Designing a minibinder against a ribonuclease P protein

The target is the protein component of ribonuclease P, the enzyme that trims precursor tRNAs, from a Candidatus Saccharibacteria bacterium.

Target sequence: MIRRANRFHGHHSVSKVRGDVLHGRFLSLRFAPNKKHDYRLAVVVSKKVASKAVTRNRIRRRVFELVRSQGRVTNTPIDAIFYAKTADIASISAQDLADEVLSLTKKALSRLS

Starting binder, 79 residues: SKEEDDRLERQVQELLRKYPAEARRFVALARAGDVEGMRAWVRRMRRRFREEGQADAFEVFLNLVMSDNGFYVYPSDLQ

Co-folded model of the target and the binder:
């Protein structure tokens, strides 16, 4: 795997992203251009949204893999933070979740261009 | 399934009680930016969980330790 730092370090790093917020049915996306040559991605699932660690882990995996496989965020110098609004993300259809991730991503990238 | 999820949840909570010092050690390495130390820790702990028959719990355990401390790196980045 090519070594790239595509992550936020610490709660302070995530809270420093100052950007627009787009709201979907299951997710919110905060985003901003960054001056790096690469993307940074976080998927945030609070204990208020899902109390079980297994559920939070499943939500993070589902969203992260869609973002990576769709290849839009990963090819842009963008700070992108997805916030889970509901535990239902762990169980909704892959197509419904994929549609929302793509819709939010396309809107965010359109606003940056 | 719900039954498998409940068992894994109990497993992970038990492992958090069993390895509090290791969780603290990982957090310290992460705060120091010691990426090679973090990778060594992941290799050692993944092996330990596997030898204990708890390989499936390791990803959830590591993700919980990371996210509770504000780190949003997937374990594959620490190989």
């Amino acid at each position: 795997m090519i070594r790239r730092a595509n992550r936020f370090h610490g709660h302070h790093s995530v809270s420093k992203v100052r950007g627009d917020v787009l709201h979907g049915r299951f997710l919110s996306l905060r985003f901003a251009p960054n001056k790096k040559h690469d993307y940074r991605l976080a998927v945030v699932v609070s204990k208020k949204v899902a109390s079980k660690a297994v559920t939070r882990n499943r939500i993070r995996r589902r969203v992260f893999e869609l973002v990576r496989s769709q290849g839009r965020v990963t090819n842009t110098p963008i700070d992108a933070i997805f916030y889970a609004k509901t535990a239902d993300i762990a169980s909704i259809s892959a197509q419904d979740l994929a549609d929302e991730v793509l819709s939010l991503t396309k809107k965010a990238l359109s606003r940056l261009s | 399934s719900k039954e498998e999820d409940d068992r894994l949840e109990r497993q992970v909570q038990e492992l958090l009680r069993k390895y509090p010092a290791e969780a603290r050690r990982f957090v310290a390495l992460a705060r120091a930016g010691d990426v090679e130390g973090m990778r060594a820790w992941v290799r050692r702990m993944r092996r330990r969980f596997r030898e204990e028959g708890q390989a499936d719990a390791f990803e959830v355990f590591l993700n919980l330790v990371m996210s509770d401390n504000g780190f949003y790196v997937y374990p594959s980045d620490l190989q």

The site is rich in positive charge. One target helix presents A53, V54 and N57 among several arginines, with K52 just before it and F64 farther along. A stretch around R7 to H11 and a strand around V43 complete the surface. The binder meets it with helix 1, helix 4 and a C-terminal loop.

All structures and outcomes here come from prediction, and none from measurement. Each step alters the working design, meaning the best binder so far, so a changed residue is always the binder's.

1. R48->I changes a helix 3 residue with no steady target contact, and V73->A shortens a loop residue resting on target R7. The pair ranks about the same and is not kept. In a shifted pose, I48 still lacks a partner, A73 grazes target R7 and F64, and binder R39 meets target M1.

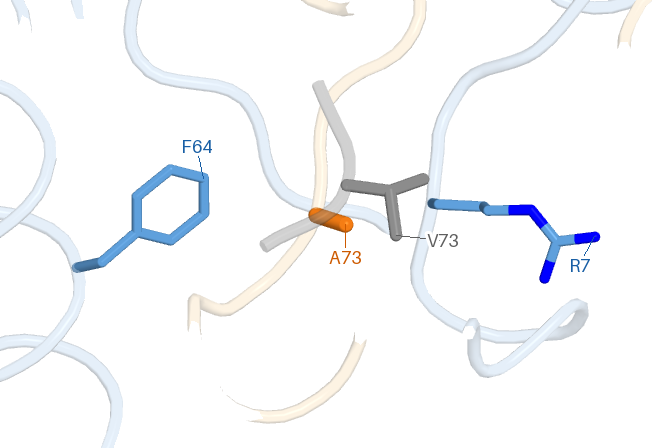
V73->A near target R7 and F64, with the old side chain gray, the new one orange and target residues blue. Each close-up shows one of several predicted models, with close polar atoms joined by dashes; the text follows the consensus of the predictions, so the two can differ.

2. V60->Y and N63->Q alter helix 4, where V60 lies against target A53, V54 and N57, and N63 hydrogen-bonds to that same N57. The variant ranks far worse. No reliable pose emerges. Larger side chains may crowd this patch, though neither change is tested alone.

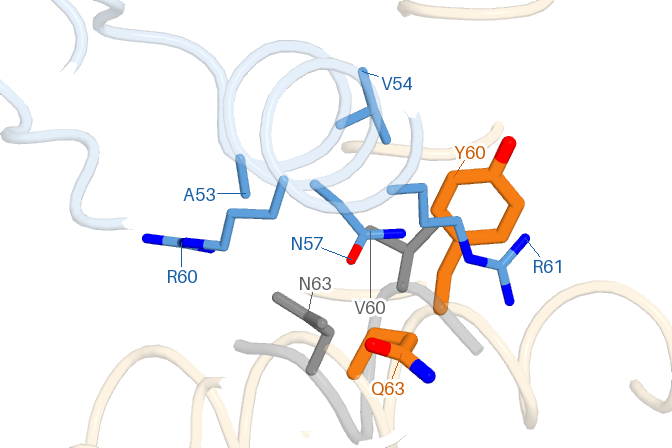
V60->Y and N63->Q with target A53, V54 and N57.

3. F71->Y and V73->L change loop residues that touch target H9 and R7, respectively. The ranking hardly moves, and the working design stands. The pose shifts, with Y71 against target H9 and G10 and L73 still on R7, so these similar side chains seem to do similar jobs.

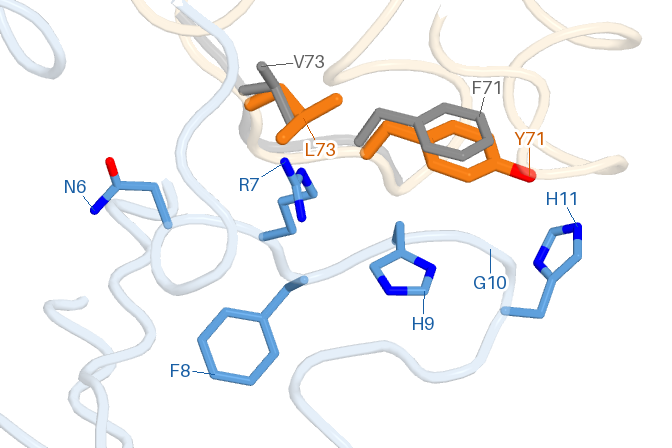
F71->Y and V73->L beside target N6 through H11.

4. D6->I replaces a helix 1 aspartate that forms a salt bridge with target K52. It ranks about level and is set aside. I6 finds no steady partner, and the bridge from binder D5 to target R58 also disappears. These bridges may contribute little, as is common where water competes for charges.

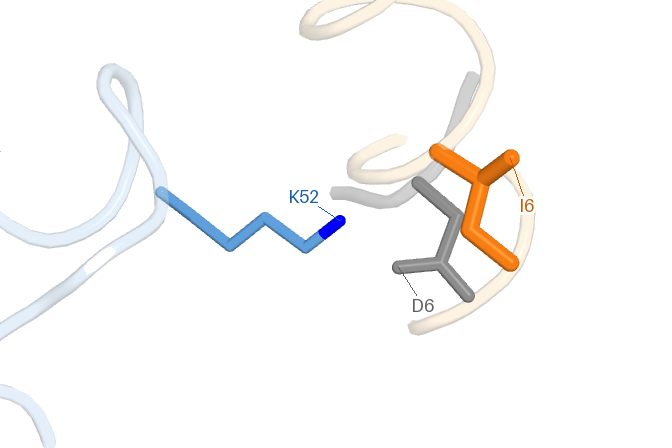
D6->I beside target K52.

5. D6->E lengthens the partner of target K52, while L8->M replaces a helix 1 leucine lying on target V54. The calculation disfavors the pair. The binder shifts, and M8 stays on V54 while E6 only brushes K52. Since step 4 tolerates losing that bridge, the more flexible methionine or the shift may be responsible.

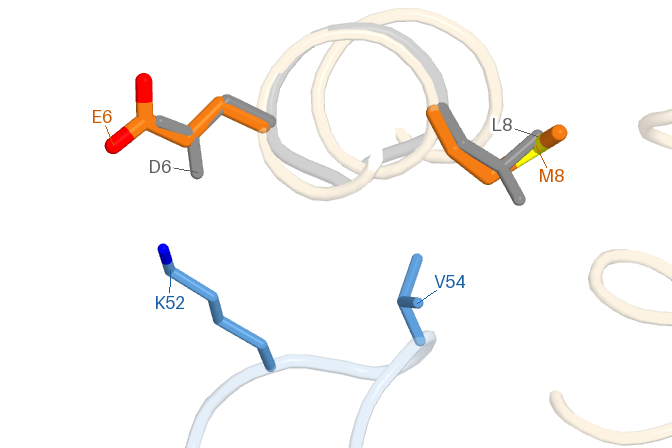
L8->M and D6->E with target K52 and V54.

6. In helix 4, E59->D shortens an acid paired with target R61, and L64->F enlarges a residue touching target A53. Together they are expected to reduce affinity sharply. The binder cannot be placed with confidence. Lost reach, excess bulk or both could be the cause.

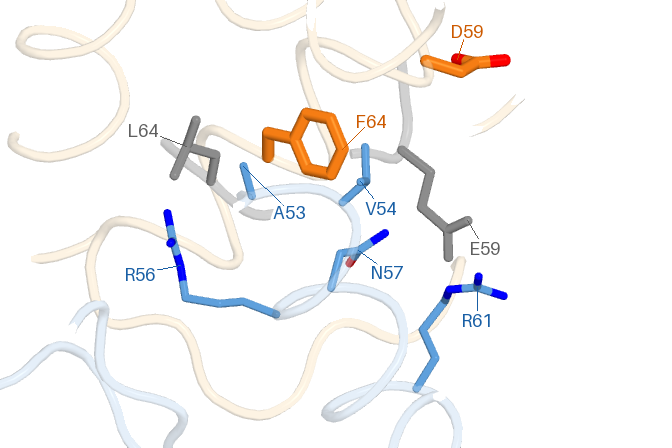
L64->F and E59->D with target A53, N57 and R61.

7. S76->R replaces a loop serine that just grazes target M1. This ranks lower. R76 lies against M1 in a shifted pose, so the contacts do not explain the loss, though added positive charge may suit this basic target poorly.

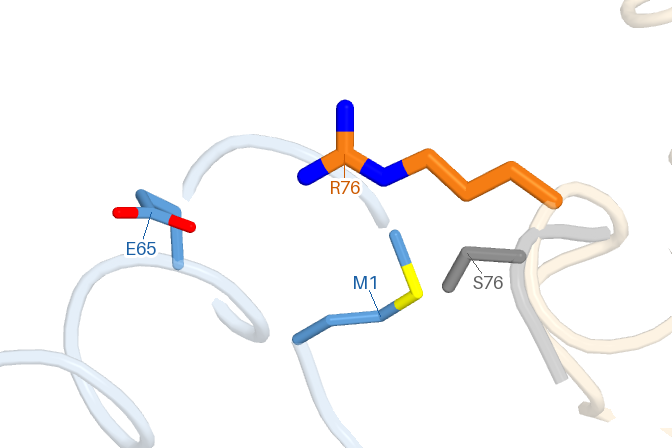
S76->R near target M1 and E65.

8. E9->Q and N69->Q come together. In helix 1, E9 lies against target K52 and A53 and hydrogen-bonds to the backbone of A53 and V54, while N69 in helix 4 skims target H11. The variant ranks far lower. It has no dependable pose. Backbone NH groups at the start of a helix welcome a carboxylate, so neutralizing E9 is a plausible cause, although it is not isolated.

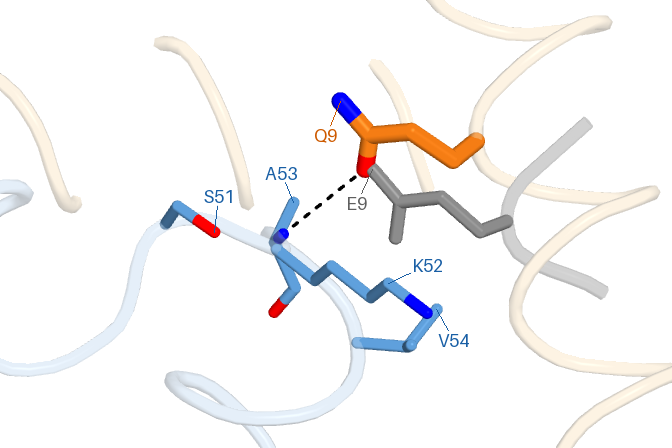
E9->Q beside target S51 through V54.

9. E9->R, alone, reverses the charge facing the backbone of target A53 and V54. The calculation strongly disfavors it. No convincing complex is predicted, probably because an arginine side chain donates hydrogen bonds where the target needs an acceptor.

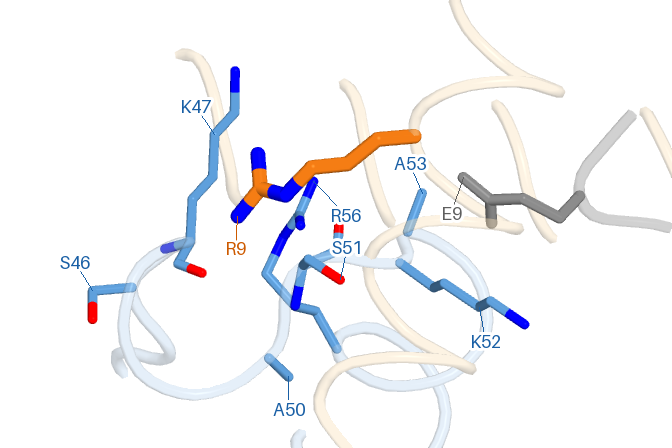
E9->R, laid onto the earlier design's pose, near target K52, A53 and R56.

10. D6->E and L8->H revisit the residues touching target K52 and V54. The result ranks far worse. Its placement is uncertain. Step 5 shares D6->E and loses less, which suggests that polar histidine suits the nonpolar V54 less well than methionine does.

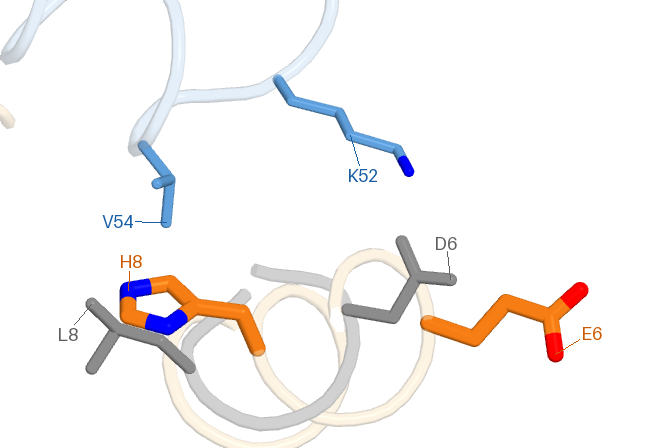
L8->H and D6->E, laid onto the earlier design's pose, with target K52 and V54.

11. F71->D and Y74->D replace two loop aromatics, the first on target H9 and the second on target R61 and F64. The pair ranks worse. As the pose shifts, D71 only skims target F8, H9 and G10, D74 meets target M1 and R7, and binder Y72 leaves target V14. Removing both rings may unseat the loop.

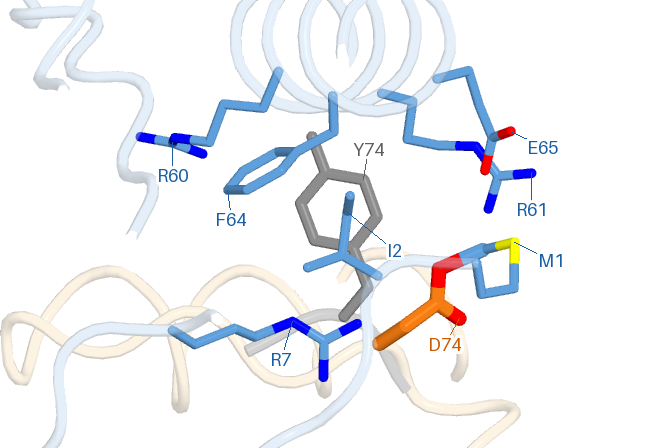
Y74->D with target M1, R7, R61 and F64.

12. E36->R changes a helix 3 residue without a steady partner, and N63->D charges the residue hydrogen-bonded to target N57. The pair ranks better and becomes the working design. D63 retains that bond and adds a salt bridge to target R60, and the shifted pose brings binder Y74 onto target L41. R36 makes no steady contact, so the new bridge is the likelier explanation, though the changes are not separated.

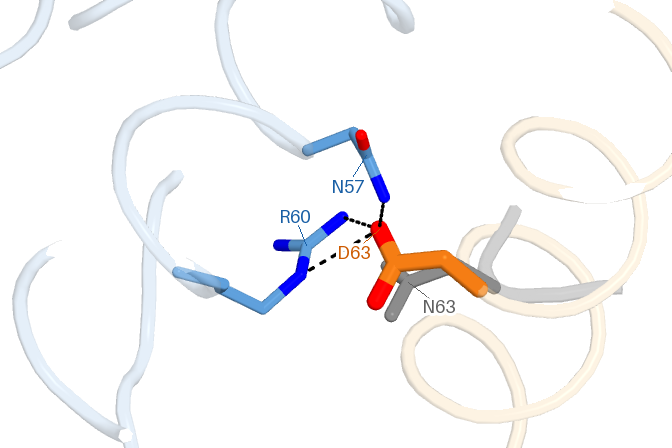
N63->D with target N57 and R60.

13. E9->W replaces the glutamate bonded to the backbone of target A53 and V54, and D68->L changes a helix 4 residue whose backbone hydrogen-bonds to target H11. Predicted affinity falls steeply. There is no trustworthy pose. Tryptophan is bulky and cannot mimic a carboxylate, which may suffice to explain it, but D68->L could contribute.

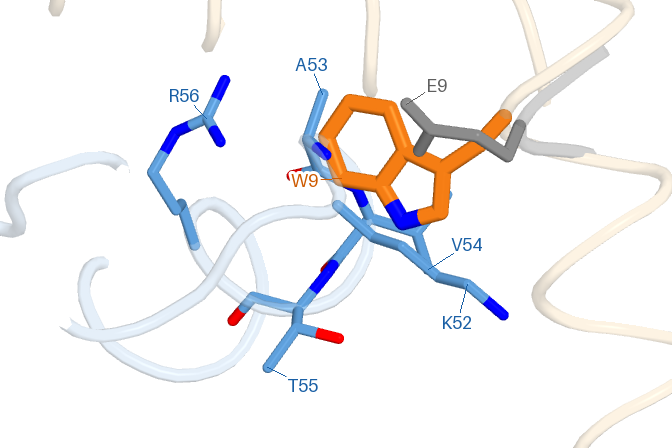
E9->W, laid onto the earlier design's pose, beside target K52 through R56.

14. E9->L, alone, puts a nonpolar side chain where glutamate meets target K52, A53 and V54. It ranks far lower. The prediction settles on no clear pose. Leucine is close to glutamate in size, so the missing charge and hydrogen bonds probably matter more than bulk.

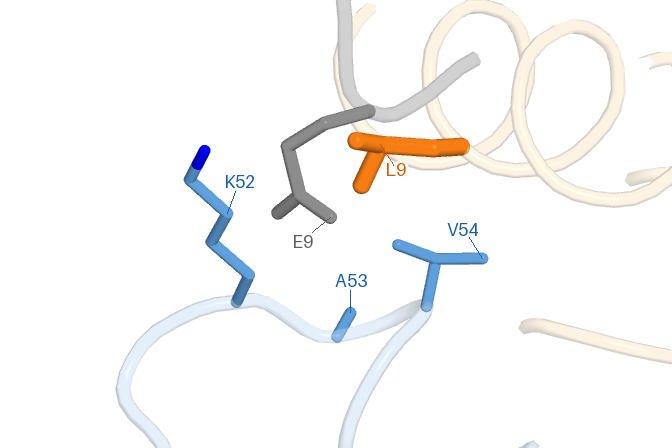
E9->L with target K52, A53 and V54.

15. E9->D shortens the acid bonded to the target backbone, and D77->N neutralizes a loop residue touching target R3. This is heavily disfavored by the calculation. The binder moves, with D9 pairing with target R58 and N77 grazing target H9. Binder Y72 gains a backbone hydrogen bond to target R60, but G70 and Y74 lose their holds on target G10 and L41. Charge alone seems insufficient at position 9, although D77->N may share the blame.

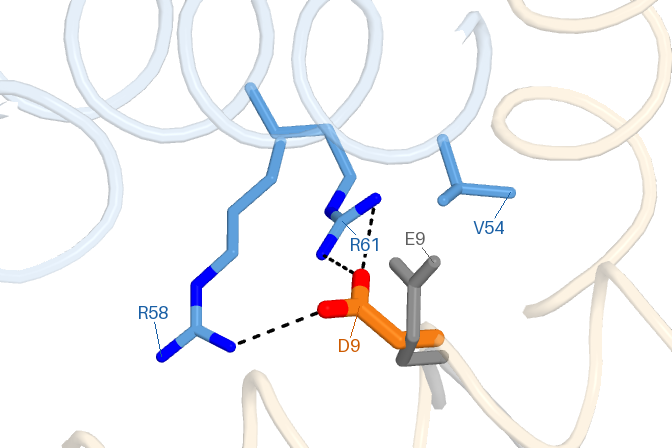
E9->D, with the old binder laid onto the new pose, near target V54, R58 and R61.

16. V35->W enlarges a helix 3 residue with no steady contact, and Y74->D replaces the ring now resting on target L41, F64 and R68. The pair ranks higher, and both changes are carried forward. W35 reaches target R4 and R7, and D74 forms a salt bridge with target R68. Binder G70 replaces D68 as a hydrogen-bond partner of target H11. Either change could supply the gain. Unlike in step 11, D74 is accompanied by F71, D63 and W35, so its value may depend on context.

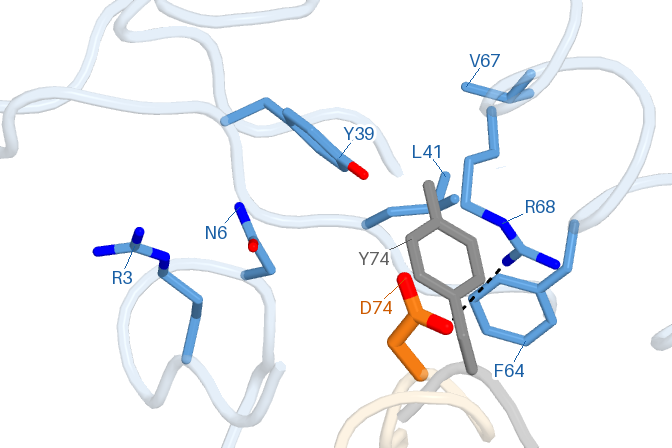
Y74->D with target L41, F64 and R68.

17. V73->G removes the loop side chain lying on target R7. The change is expected to enhance affinity and joins the working design. The G73 backbone hydrogen-bonds to target R60, which loses its bond to binder S67. Binder W35, D63 and M66 gain packing against target A5, R60 and F8, respectively. Alanine and leucine bring no gain in the earlier paired changes, so glycine's backbone freedom may be what lets the loop settle.

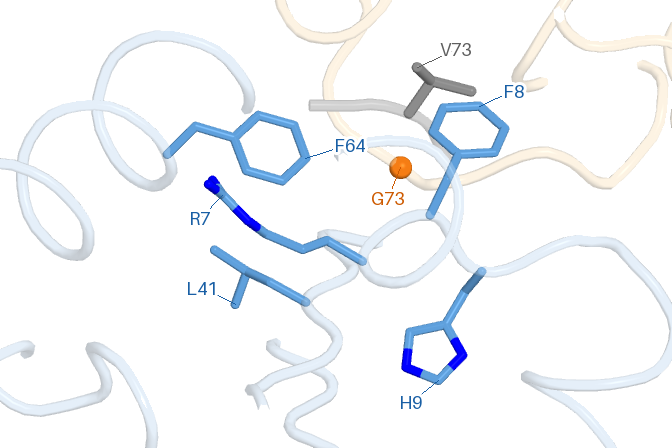
V73->G near target R7, F8 and F64.

18. L64->S puts a small polar residue in place of the helix 4 leucine on target A53. The ranking is essentially unchanged, and leucine stays. S64 only brushes target A53 and R56, suggesting that the leucine's contact adds little.

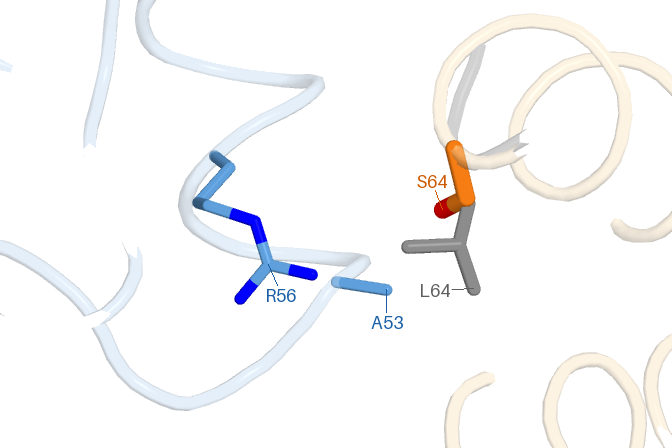
L64->S with target A53 and R56.

The best design is that of step 17, which carries V35->W, E36->R, N63->D, V73->G and Y74->D. It ranks far better than the start, and its interface is predicted with confidence.

Final sequence: SKEEDDRLERQVQELLRKYPAEARRFVALARAGDWRGMRAWVRRMRRRFREEGQADAFEVFLDLVMSDNGFYGDPSDLQ

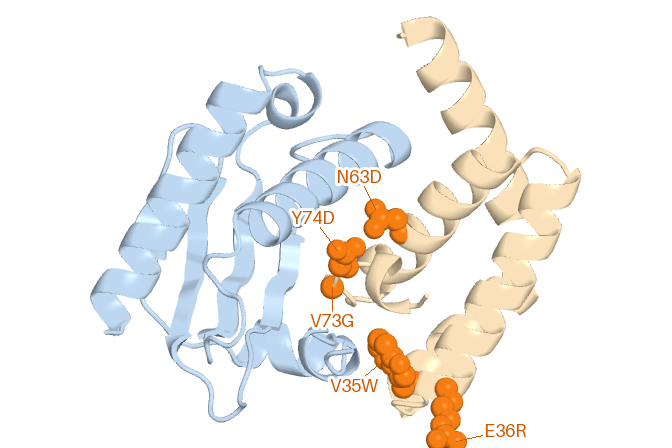
The final complex, with the target pale blue, the binder pale orange and side chains that differ from the start as orange spheres.

The predictions favor, most clearly, glutamate at binder position 9, where it reaches the backbone of target A53 and V54. Around it they favor modest nonpolar side chains, the binder's L8 and V60. The best-ranked design also sets binder D63 and D74 against target R60 and R68, and W35 against target A5, though each arrives in a paired change. In the loop, glycine is favored at 73, beside the rings of F71, on target F8 and G10, and Y72, on target V14 and V44.

Binder positions 6 and 64 can give up their contacts at little predicted cost. The calculations argue against replacing E9, putting histidine at 8 or adding arginine at 76. With less certainty, because the evidence comes from pairs, they also disfavor large rings at 60 and 64 and an acid at 71.